Scientist: A methionine lies among the charged helical residues of this site on phosphohistidine phosphatase SixA, from the TACK group of archaea. The binder is a nanobody, and both chains are numbered sequentially, with no antibody scheme.

Target sequence, possibly one domain of the protein: MRRLYIMQHGKAYPKEVDPDRKLTEEGIRETQAIARFLASKHVKISKIFHSGKTRARMTAEIIGEILNVKDIYEAEGLSPLDDPNIWARKVGEFDEDIMLVGHLPHLSKLVTVLLNVDREAVKIRYSGILCLLDEDGRWIIEWYVTPDLI

Starting nanobody: QVQLVESGGGVVQTGDSLMLSCTVSGHTSNIKYTGWFRQTPRKQREFVAAISVKYNVEIYGNSVKGRFTVSRDNAKNMVYLRMNSLKPEDTAVYFCAVLLSYYYDSRDPNYYDYWGQGTQVTVSS

Predicted structure:
Amino acid sequence: MRRLYIMQHGKAYPKEVDPDRKLTEEGIRETQAIARFLASKHVKISKIFHSGKTRARMTAEIIGEILNVKDIYEAEGLSPLDDPNIWARKVGEFDEDIMLVGHLPHLSKLVTVLLNVDREAVKIRYSGILCLLDEDGRWIIEWYVTPDLI
Amino acid sequence: QVQLVESGGGVVQTGDSLMLSCTVSGHTSNIKYTGWFRQTPRKQREFVAAISVKYNVEIYGNSVKGRFTVSRDNAKNMVYLRMNSLKPEDTAVYFCAVLLSYYYDSRDPNYYDYWGQGTQVTVSS
Repeated sequence: MRRLYIMQHGKAYPKEVDPDRKLTEEGIRETQAIARFLASKHVKISKIFHSGKTRARMTAEIIGEILNVKDIYEAEGLSPLDDPNIWARKVGEFDEDIMLVGHLPHLSKLVTVLLNVDREAVKIRYSGILCLLDEDGRWIIEWYVTPDLI
Repeated sequence: QVQLVESGGGVVQTGDSLMLSCTVSGHTSNIKYTGWFRQTPRKQREFVAAISVKYNVEIYGNSVKGRFTVSRDNAKNMVYLRMNSLKPEDTAVYFCAVLLSYYYDSRDPNYYDYWGQGTQVTVSS
């Protein structure tokens, strides 16, 4: 069974404090913790795609190092206001487990499309990771973990 | 192998400023953080500050936040600790160190991979 991991970037500085909106120390620490948790459960991810924004790139790099994922790519369609149907279609092109690191509101809308529901079904938290399972061409929630639960 | 050399320690008065330098050489490509720690004779090493290599994210210990500034000069492979408003409680041997992995907490000295030999800072009343 194929898995899709959906992750929001970690806590980041507001633009007026840091124009690059890098992850805060707390955002780094929470991302490290969630990544160590996934490693302890033997989660394997083949590729990580991120929006290219600094906060998403930093998040993907932390996850990738801790889970030993070398294939980390910037991809179009993962920015906060991008069309969720771009990645809803694109995830079907992969025969392997992948992670998307992105932003709200885009990720919430993407999840709505993937689950085929009418409204927000998951409150996606900073550094939170949602695991979707492909069950005969239909995505279902297998689990969801956030830094405050571990 | 990474080598670290601290410089800039000395004796100063309460309220003074001092800047410490750390020259980092060797196999530096895997360094994730450069950190500053300090130690007094009867205590464990205390976290002072750290800076991430790629993104220059600055992290400070509570006792120094607002007084100390950590920075990097990528061209010279140097890391600096600017210490303002020094207090007698800041008297310690100061060490720089490097952390090669995001896996570990950058504030925990037990996980740092390579250490300098330390430089004494003494703040008199």

How do they meet?

Colleague: Every structure and change in binding here comes from prediction, with nothing measured at the bench. That methionine, target Met58, lies against the binder's Tyr55 in CDR2. Binder Lys32, Lys54 and Arg107 form salt bridges with target Glu65, Glu61 and Glu25, respectively. In CDR3, the backbone of residues 102 to 104 hydrogen-bonds to target Gln32 and Arg36.

Scientist: The first trial changes the binder's isoleucine 59 to tyrosine, in CDR2. What happens?

Colleague: It is predicted to be strongly deleterious. Ile59 rests against target Glu25, and with tyrosine the nanobody cannot be placed reliably. The long, rigid ring may need more room than this spot offers.

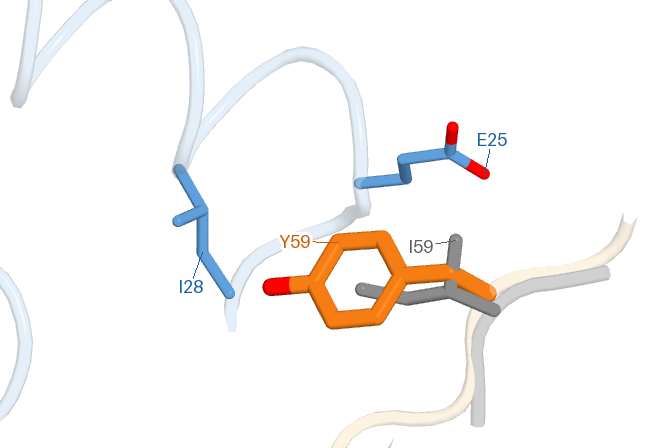
Isoleucine 59 to tyrosine near target Glu25 and Ile28, with the old side chain gray, the new one orange and target residues blue. These views use one predicted model apiece and draw its polar contacts as dashes; the text goes by what most predictions agree on, which may be fewer bonds.

Scientist: What about tyrosine 102 to tryptophan, in CDR3?

Colleague: The calculation favors it, and it becomes the current lead. Tyr102 lies against target Ile62 and Glu65, with a backbone hydrogen bond to Gln32. Tryptophan keeps all that, reaches target Ile28 and adds a backbone hydrogen bond to Glu65, although binder Tyr55 loses its packing against Glu61. The broader ring probably covers the isoleucines better.

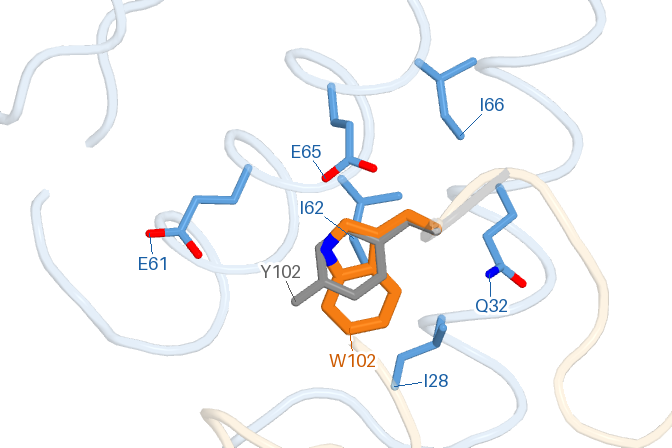
Tyrosine 102 to tryptophan, with target Ile28, Gln32, Ile62 and Glu65.

Scientist: On that design, how does valine 57 to alanine fare in CDR2?

Colleague: It is disfavored. Val57 nestles against target Lys22 and Ile28, whereas alanine only grazes them and Met58. Binder Tyr55 regains its packing with Glu61, but Trp102 loses Ile28. A lone methyl group seems too small for the space.

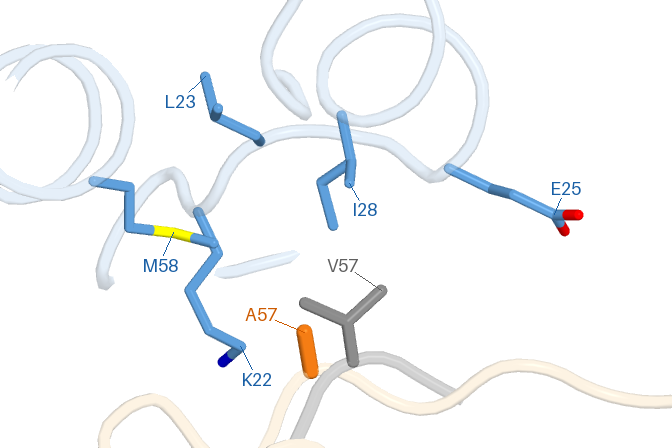
Valine 57 to alanine, with target Lys22, Ile28 and Met58.

Scientist: And tyrosine 33 to aspartate, in CDR1?

Colleague: That is predicted to be highly deleterious. Tyr33 only brushes target Ile28, yet the variant yields no trustworthy complex. So light a contact hardly explains it. Perhaps the ring supports the binding loops, or a charge is costly beside that isoleucine.

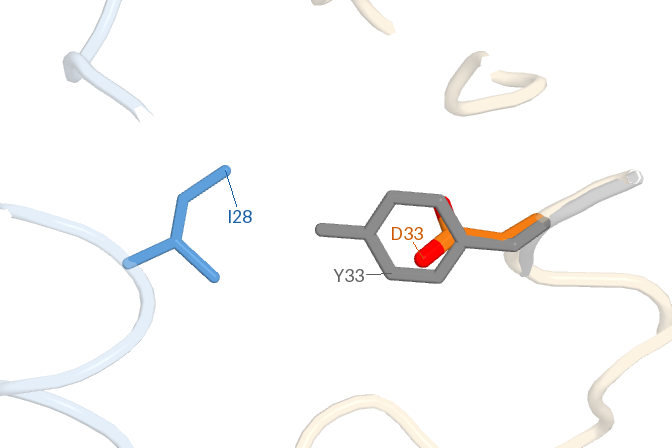
Tyrosine 33 to aspartate, laid onto the earlier design's pose beside target Ile28.

Scientist: This trial combines lysine 54 to histidine, isoleucine 59 to lysine and tryptophan 102 to tyrosine. What is the result?

Colleague: The calculation strongly disfavors the set. In the current lead, Lys54 pairs with target Glu61, Ile59 touches Glu25, and Trp102 covers Ile28, Ile62 and Glu65. The variant has no dependable docked arrangement. Histidine is shorter than lysine and mostly uncharged, and tyrosine undoes an earlier gain, but no single mutation can be assigned the blame.

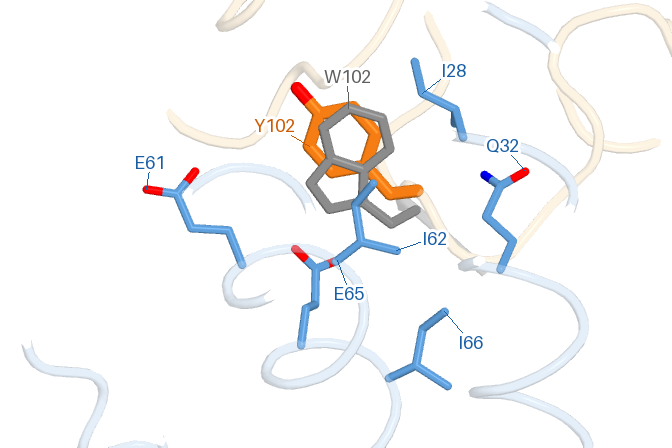
Tryptophan 102 to tyrosine, one of this trial's mutations, laid onto the earlier design's pose near target Ile28, Ile62 and Glu65.

Scientist: What does tyrosine 55 to arginine do?

Colleague: Its predicted effect is severely deleterious. Tyr55 sits against target Thr54 and Met58 and hydrogen-bonds to Glu61. Arginine could in principle pair with that glutamate, but no convincing binding mode emerges. A flexible, charged chain is probably a poor substitute for a flat ring against methionine.

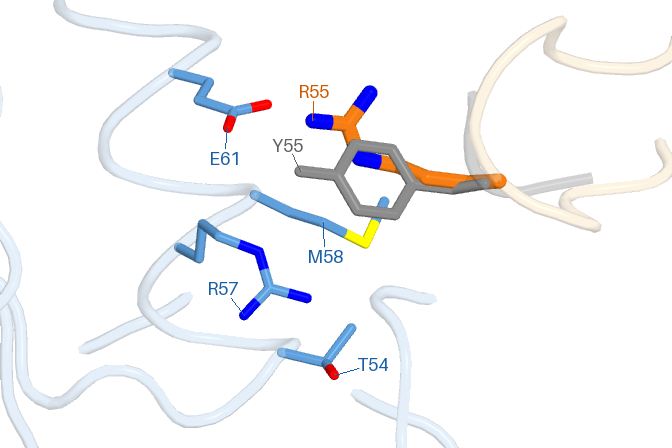
Tyrosine 55 to arginine, laid onto the earlier design's pose by target Thr54, Arg57, Met58 and Glu61.

Scientist: And the opposite charge, tyrosine 55 to glutamate?

Colleague: It too is heavily disfavored, and the placement is again uncertain. Glutamate removes the ring from target Thr54 and Met58 and would bring a negative charge toward Glu61. With both charges faring badly, the lost tyrosine looks like the common cause.

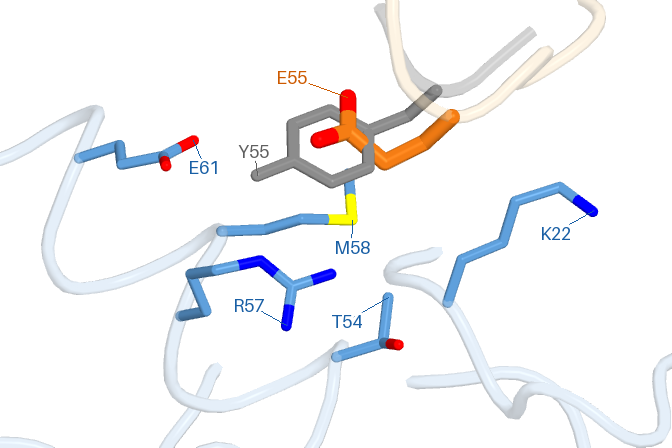
Tyrosine 55 to glutamate, with target Thr54, Arg57, Met58 and Glu61.

Scientist: Next is valine 57 to threonine. How does it compare?

Colleague: It is predicted to be strongly beneficial and joins Trp102 in the current lead. Where valine touches target Lys22 and Ile28, threonine touches Thr24 and Ile28 and hydrogen-bonds to the backbone of Leu23. Binder Tyr55 also gains packing with Lys22 and Glu61, while Trp102 loses Ile28. Threonine keeps valine's compact, branched shape, which seems to fit beside this target loop. Its hydroxyl may help, though the neighboring contacts shift too.

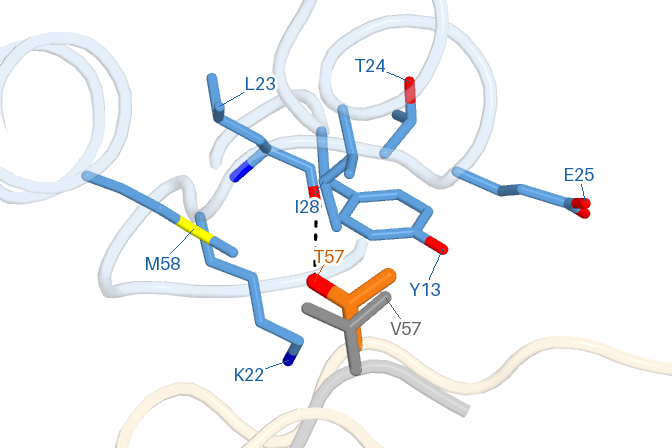
Valine 57 to threonine, with target Lys22, Leu23, Thr24 and Ile28.

Scientist: What about tyrosine 33 to glutamine?

Colleague: The calculation disfavors it by a wide margin. Tyr33 now skims target Ile28 and Gln32, and with glutamine the complex is not modelled with confidence. Glutamine is uncharged, so charge alone is unlikely to explain aspartate's result. Both remove the aromatic ring.

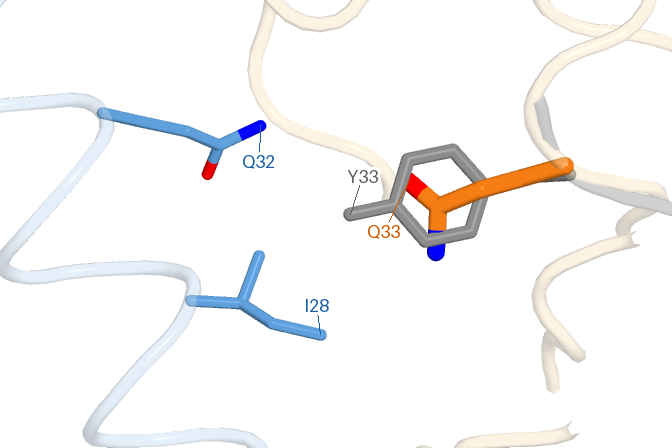
Tyrosine 33 to glutamine, with target Ile28 and Gln32.

Scientist: How is threonine 57 to tyrosine received?

Colleague: It is predicted to be very deleterious. Threonine fits against target Thr24, Ile28 and the Leu23 backbone, while the tyrosine variant finds no reliable position on the target. Both have a hydroxyl, but tyrosine carries it on a ring that is probably too bulky here.

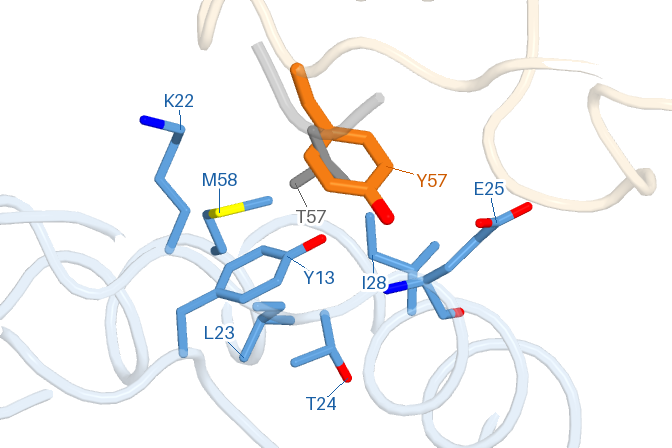
Threonine 57 to tyrosine, with target Lys22, Leu23, Thr24 and Ile28.

Scientist: And proline 109 to alanine, in CDR3?

Colleague: The prediction is neutral, so the current lead stays. Neither residue keeps up a contact with the target, and the loop apparently manages without proline's rigidity.

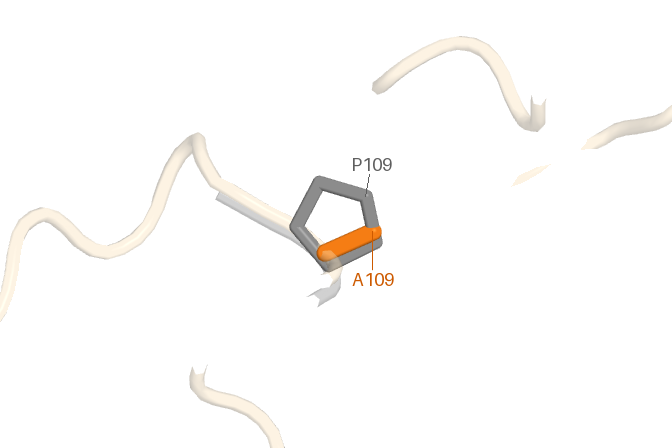
Proline 109 to alanine, with no target residue close enough to be drawn.

Scientist: Nearby, what does arginine 107 to glycine do?

Colleague: That mutation is strongly disfavored. Arg107 forms a salt bridge with target Glu25, whereas glycine makes no lasting contact. Binder Tyr55 also loses its hold on Lys22. The missing charge pair is the likeliest cause, though glycine may loosen the loop as well.

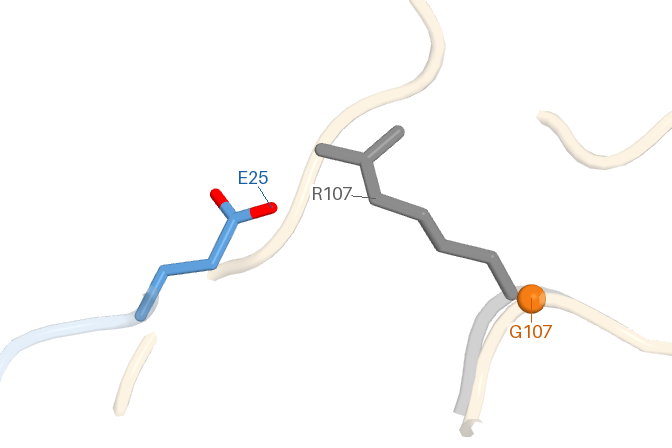
Arginine 107 to glycine, with target Glu25.

Scientist: What comes of threonine 57 to isoleucine?

Colleague: A large deleterious effect is predicted. Isoleucine touches target Lys22, Ile28 and Met58, but gives up threonine's contact with Thr24 and its hydrogen bond to Leu23. Binder Arg107 also ends up near the like-charged target Arg29. The longer side chain may push the nanobody into a less suitable position.

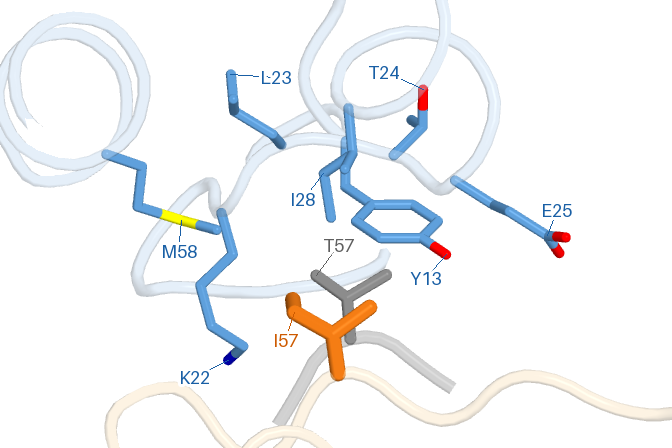
Threonine 57 to isoleucine, with target Lys22, Leu23, Thr24, Ile28 and Met58.

Scientist: Now take tyrosine 33 to phenylalanine, serine 52 to valine and proline 109 to alanine together. How do they fare?

Colleague: The calculation favors the combination, and all three pass into the current lead. Phe33 brushes target Ile28 and Gln32, as tyrosine does. In CDR2, Ser52 grazes target Met58, and valine grazes Ile28 as well. Ala109 stays clear of the target, and Tyr55 loses its packing with Lys22.

These small shifts do not explain the gain well. Shedding hydroxyls near Ile28 and Met58 may suit that nonpolar surface. The proline mutation is neutral alone, which points toward the other two, but their contributions cannot be separated.

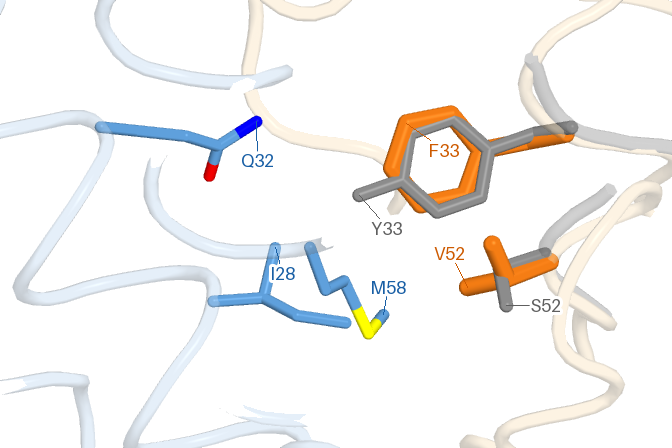
Tyrosine 33 to phenylalanine and serine 52 to valine, with target Ile28, Gln32 and Met58.

Scientist: What about phenylalanine 33 to arginine, tyrosine 55 to asparagine and isoleucine 59 to tyrosine, all at once?

Colleague: Together they are predicted to be strongly deleterious, and no credible complex results. The set removes the ring near target Ile28, the ring against Thr54, Met58 and Glu61, and the isoleucine beside Glu25. Each position has already proved sensitive in the predictions, so any or all could be responsible.

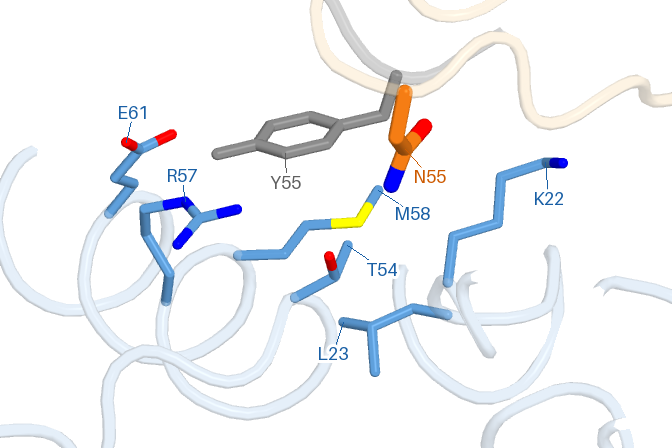
Tyrosine 55 to asparagine, one of this trial's mutations, laid onto the earlier design's pose near target Thr54, Met58 and Glu61.

Scientist: And tyrosine 55 to glycine alone?

Colleague: It is sharply disfavored. Tyrosine's packing against target Thr54, Met58 and Glu61 and its hydrogen bond to Glu61 give way to faint contact with Lys22 and Met58. Binder Lys54 also loses its salt bridge to Glu61, suggesting that tyrosine helps hold its neighbor in place.

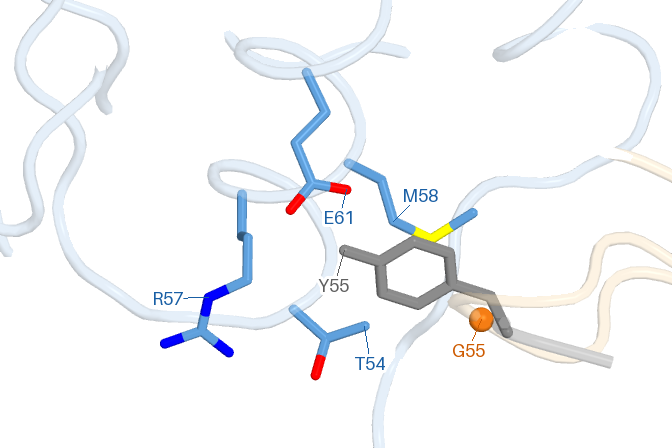
Tyrosine 55 to glycine, with target Thr54, Met58 and Glu61.

Scientist: What happens with threonine 57 to valine?

Colleague: It is predicted to be neutral, and threonine stays. Valine keeps the contact with target Lys22 but loses Thr24, Ile28 and the hydrogen bond to Leu23. The contacts do not explain why this costs so little when the reverse mutation gains so much earlier. Threonine's advantage may depend on the surrounding residues, which now include Phe33 and Val52.

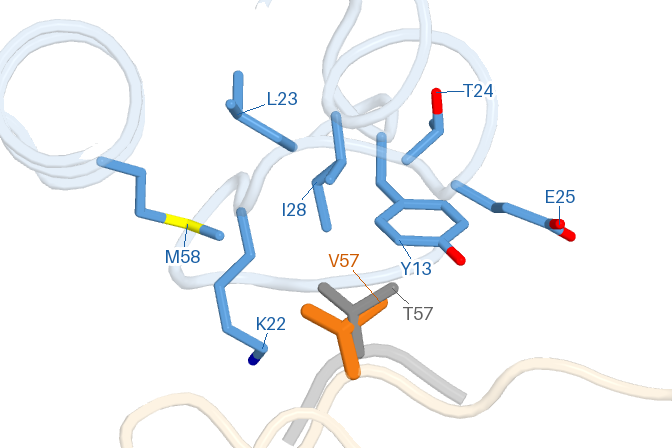
Threonine 57 to valine, with target Lys22, Leu23, Thr24 and Ile28.

Scientist: Which design is best overall?

Colleague: The current lead, carrying Phe33, Val52, Thr57, Trp102 and Ala109. The calculation strongly favors it over the starting nanobody and models its interface with confidence.

Final sequence: QVQLVESGGGVVQTGDSLMLSCTVSGHTSNIKFTGWFRQTPRKQREFVAAIVVKYNTEIYGNSVKGRFTVSRDNAKNMVYLRMNSLKPEDTAVYFCAVLLSWYYDSRDANYYDYWGQGTQVTVSS

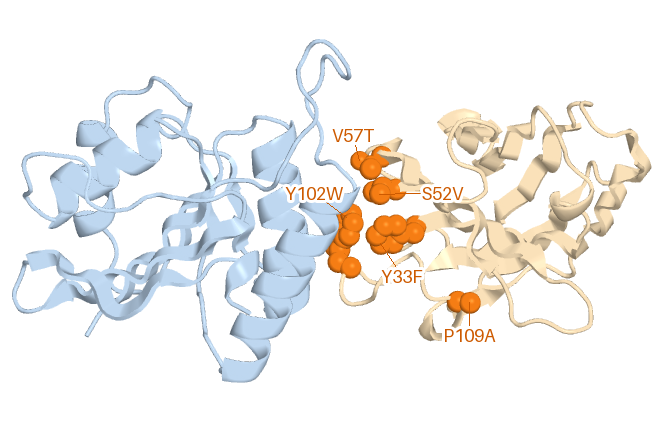
The final complex, with the target pale blue, the binder pale orange and side chains that differ from the start as orange spheres.

Scientist: So what does this target want from a binder?

Colleague: The predictions favor aromatic rings against its helices: Tyr55 on target Thr54 and Met58, hydrogen-bonded to Glu61, and Trp102 on Ile62, Glu65 and Ile66. They favor positive side chains facing its glutamates, most clearly Arg107 at Glu25. The Lys32 and Lys54 salt bridges persist, as do the CDR3 backbone bonds to target Gln32 and Arg36, though none is tested in isolation.

Binder position 57 does best with a compact, branched residue, threonine or, in the final setting, valine. Position 33 appears to need an aromatic ring despite its light contact, and phenylalanine there is favored in company with Val52. The calculation argues against aspartate or glutamine at 33, charge or glycine at 55, alanine, isoleucine or tyrosine at 57, tyrosine in place of Ile59, and giving up Arg107.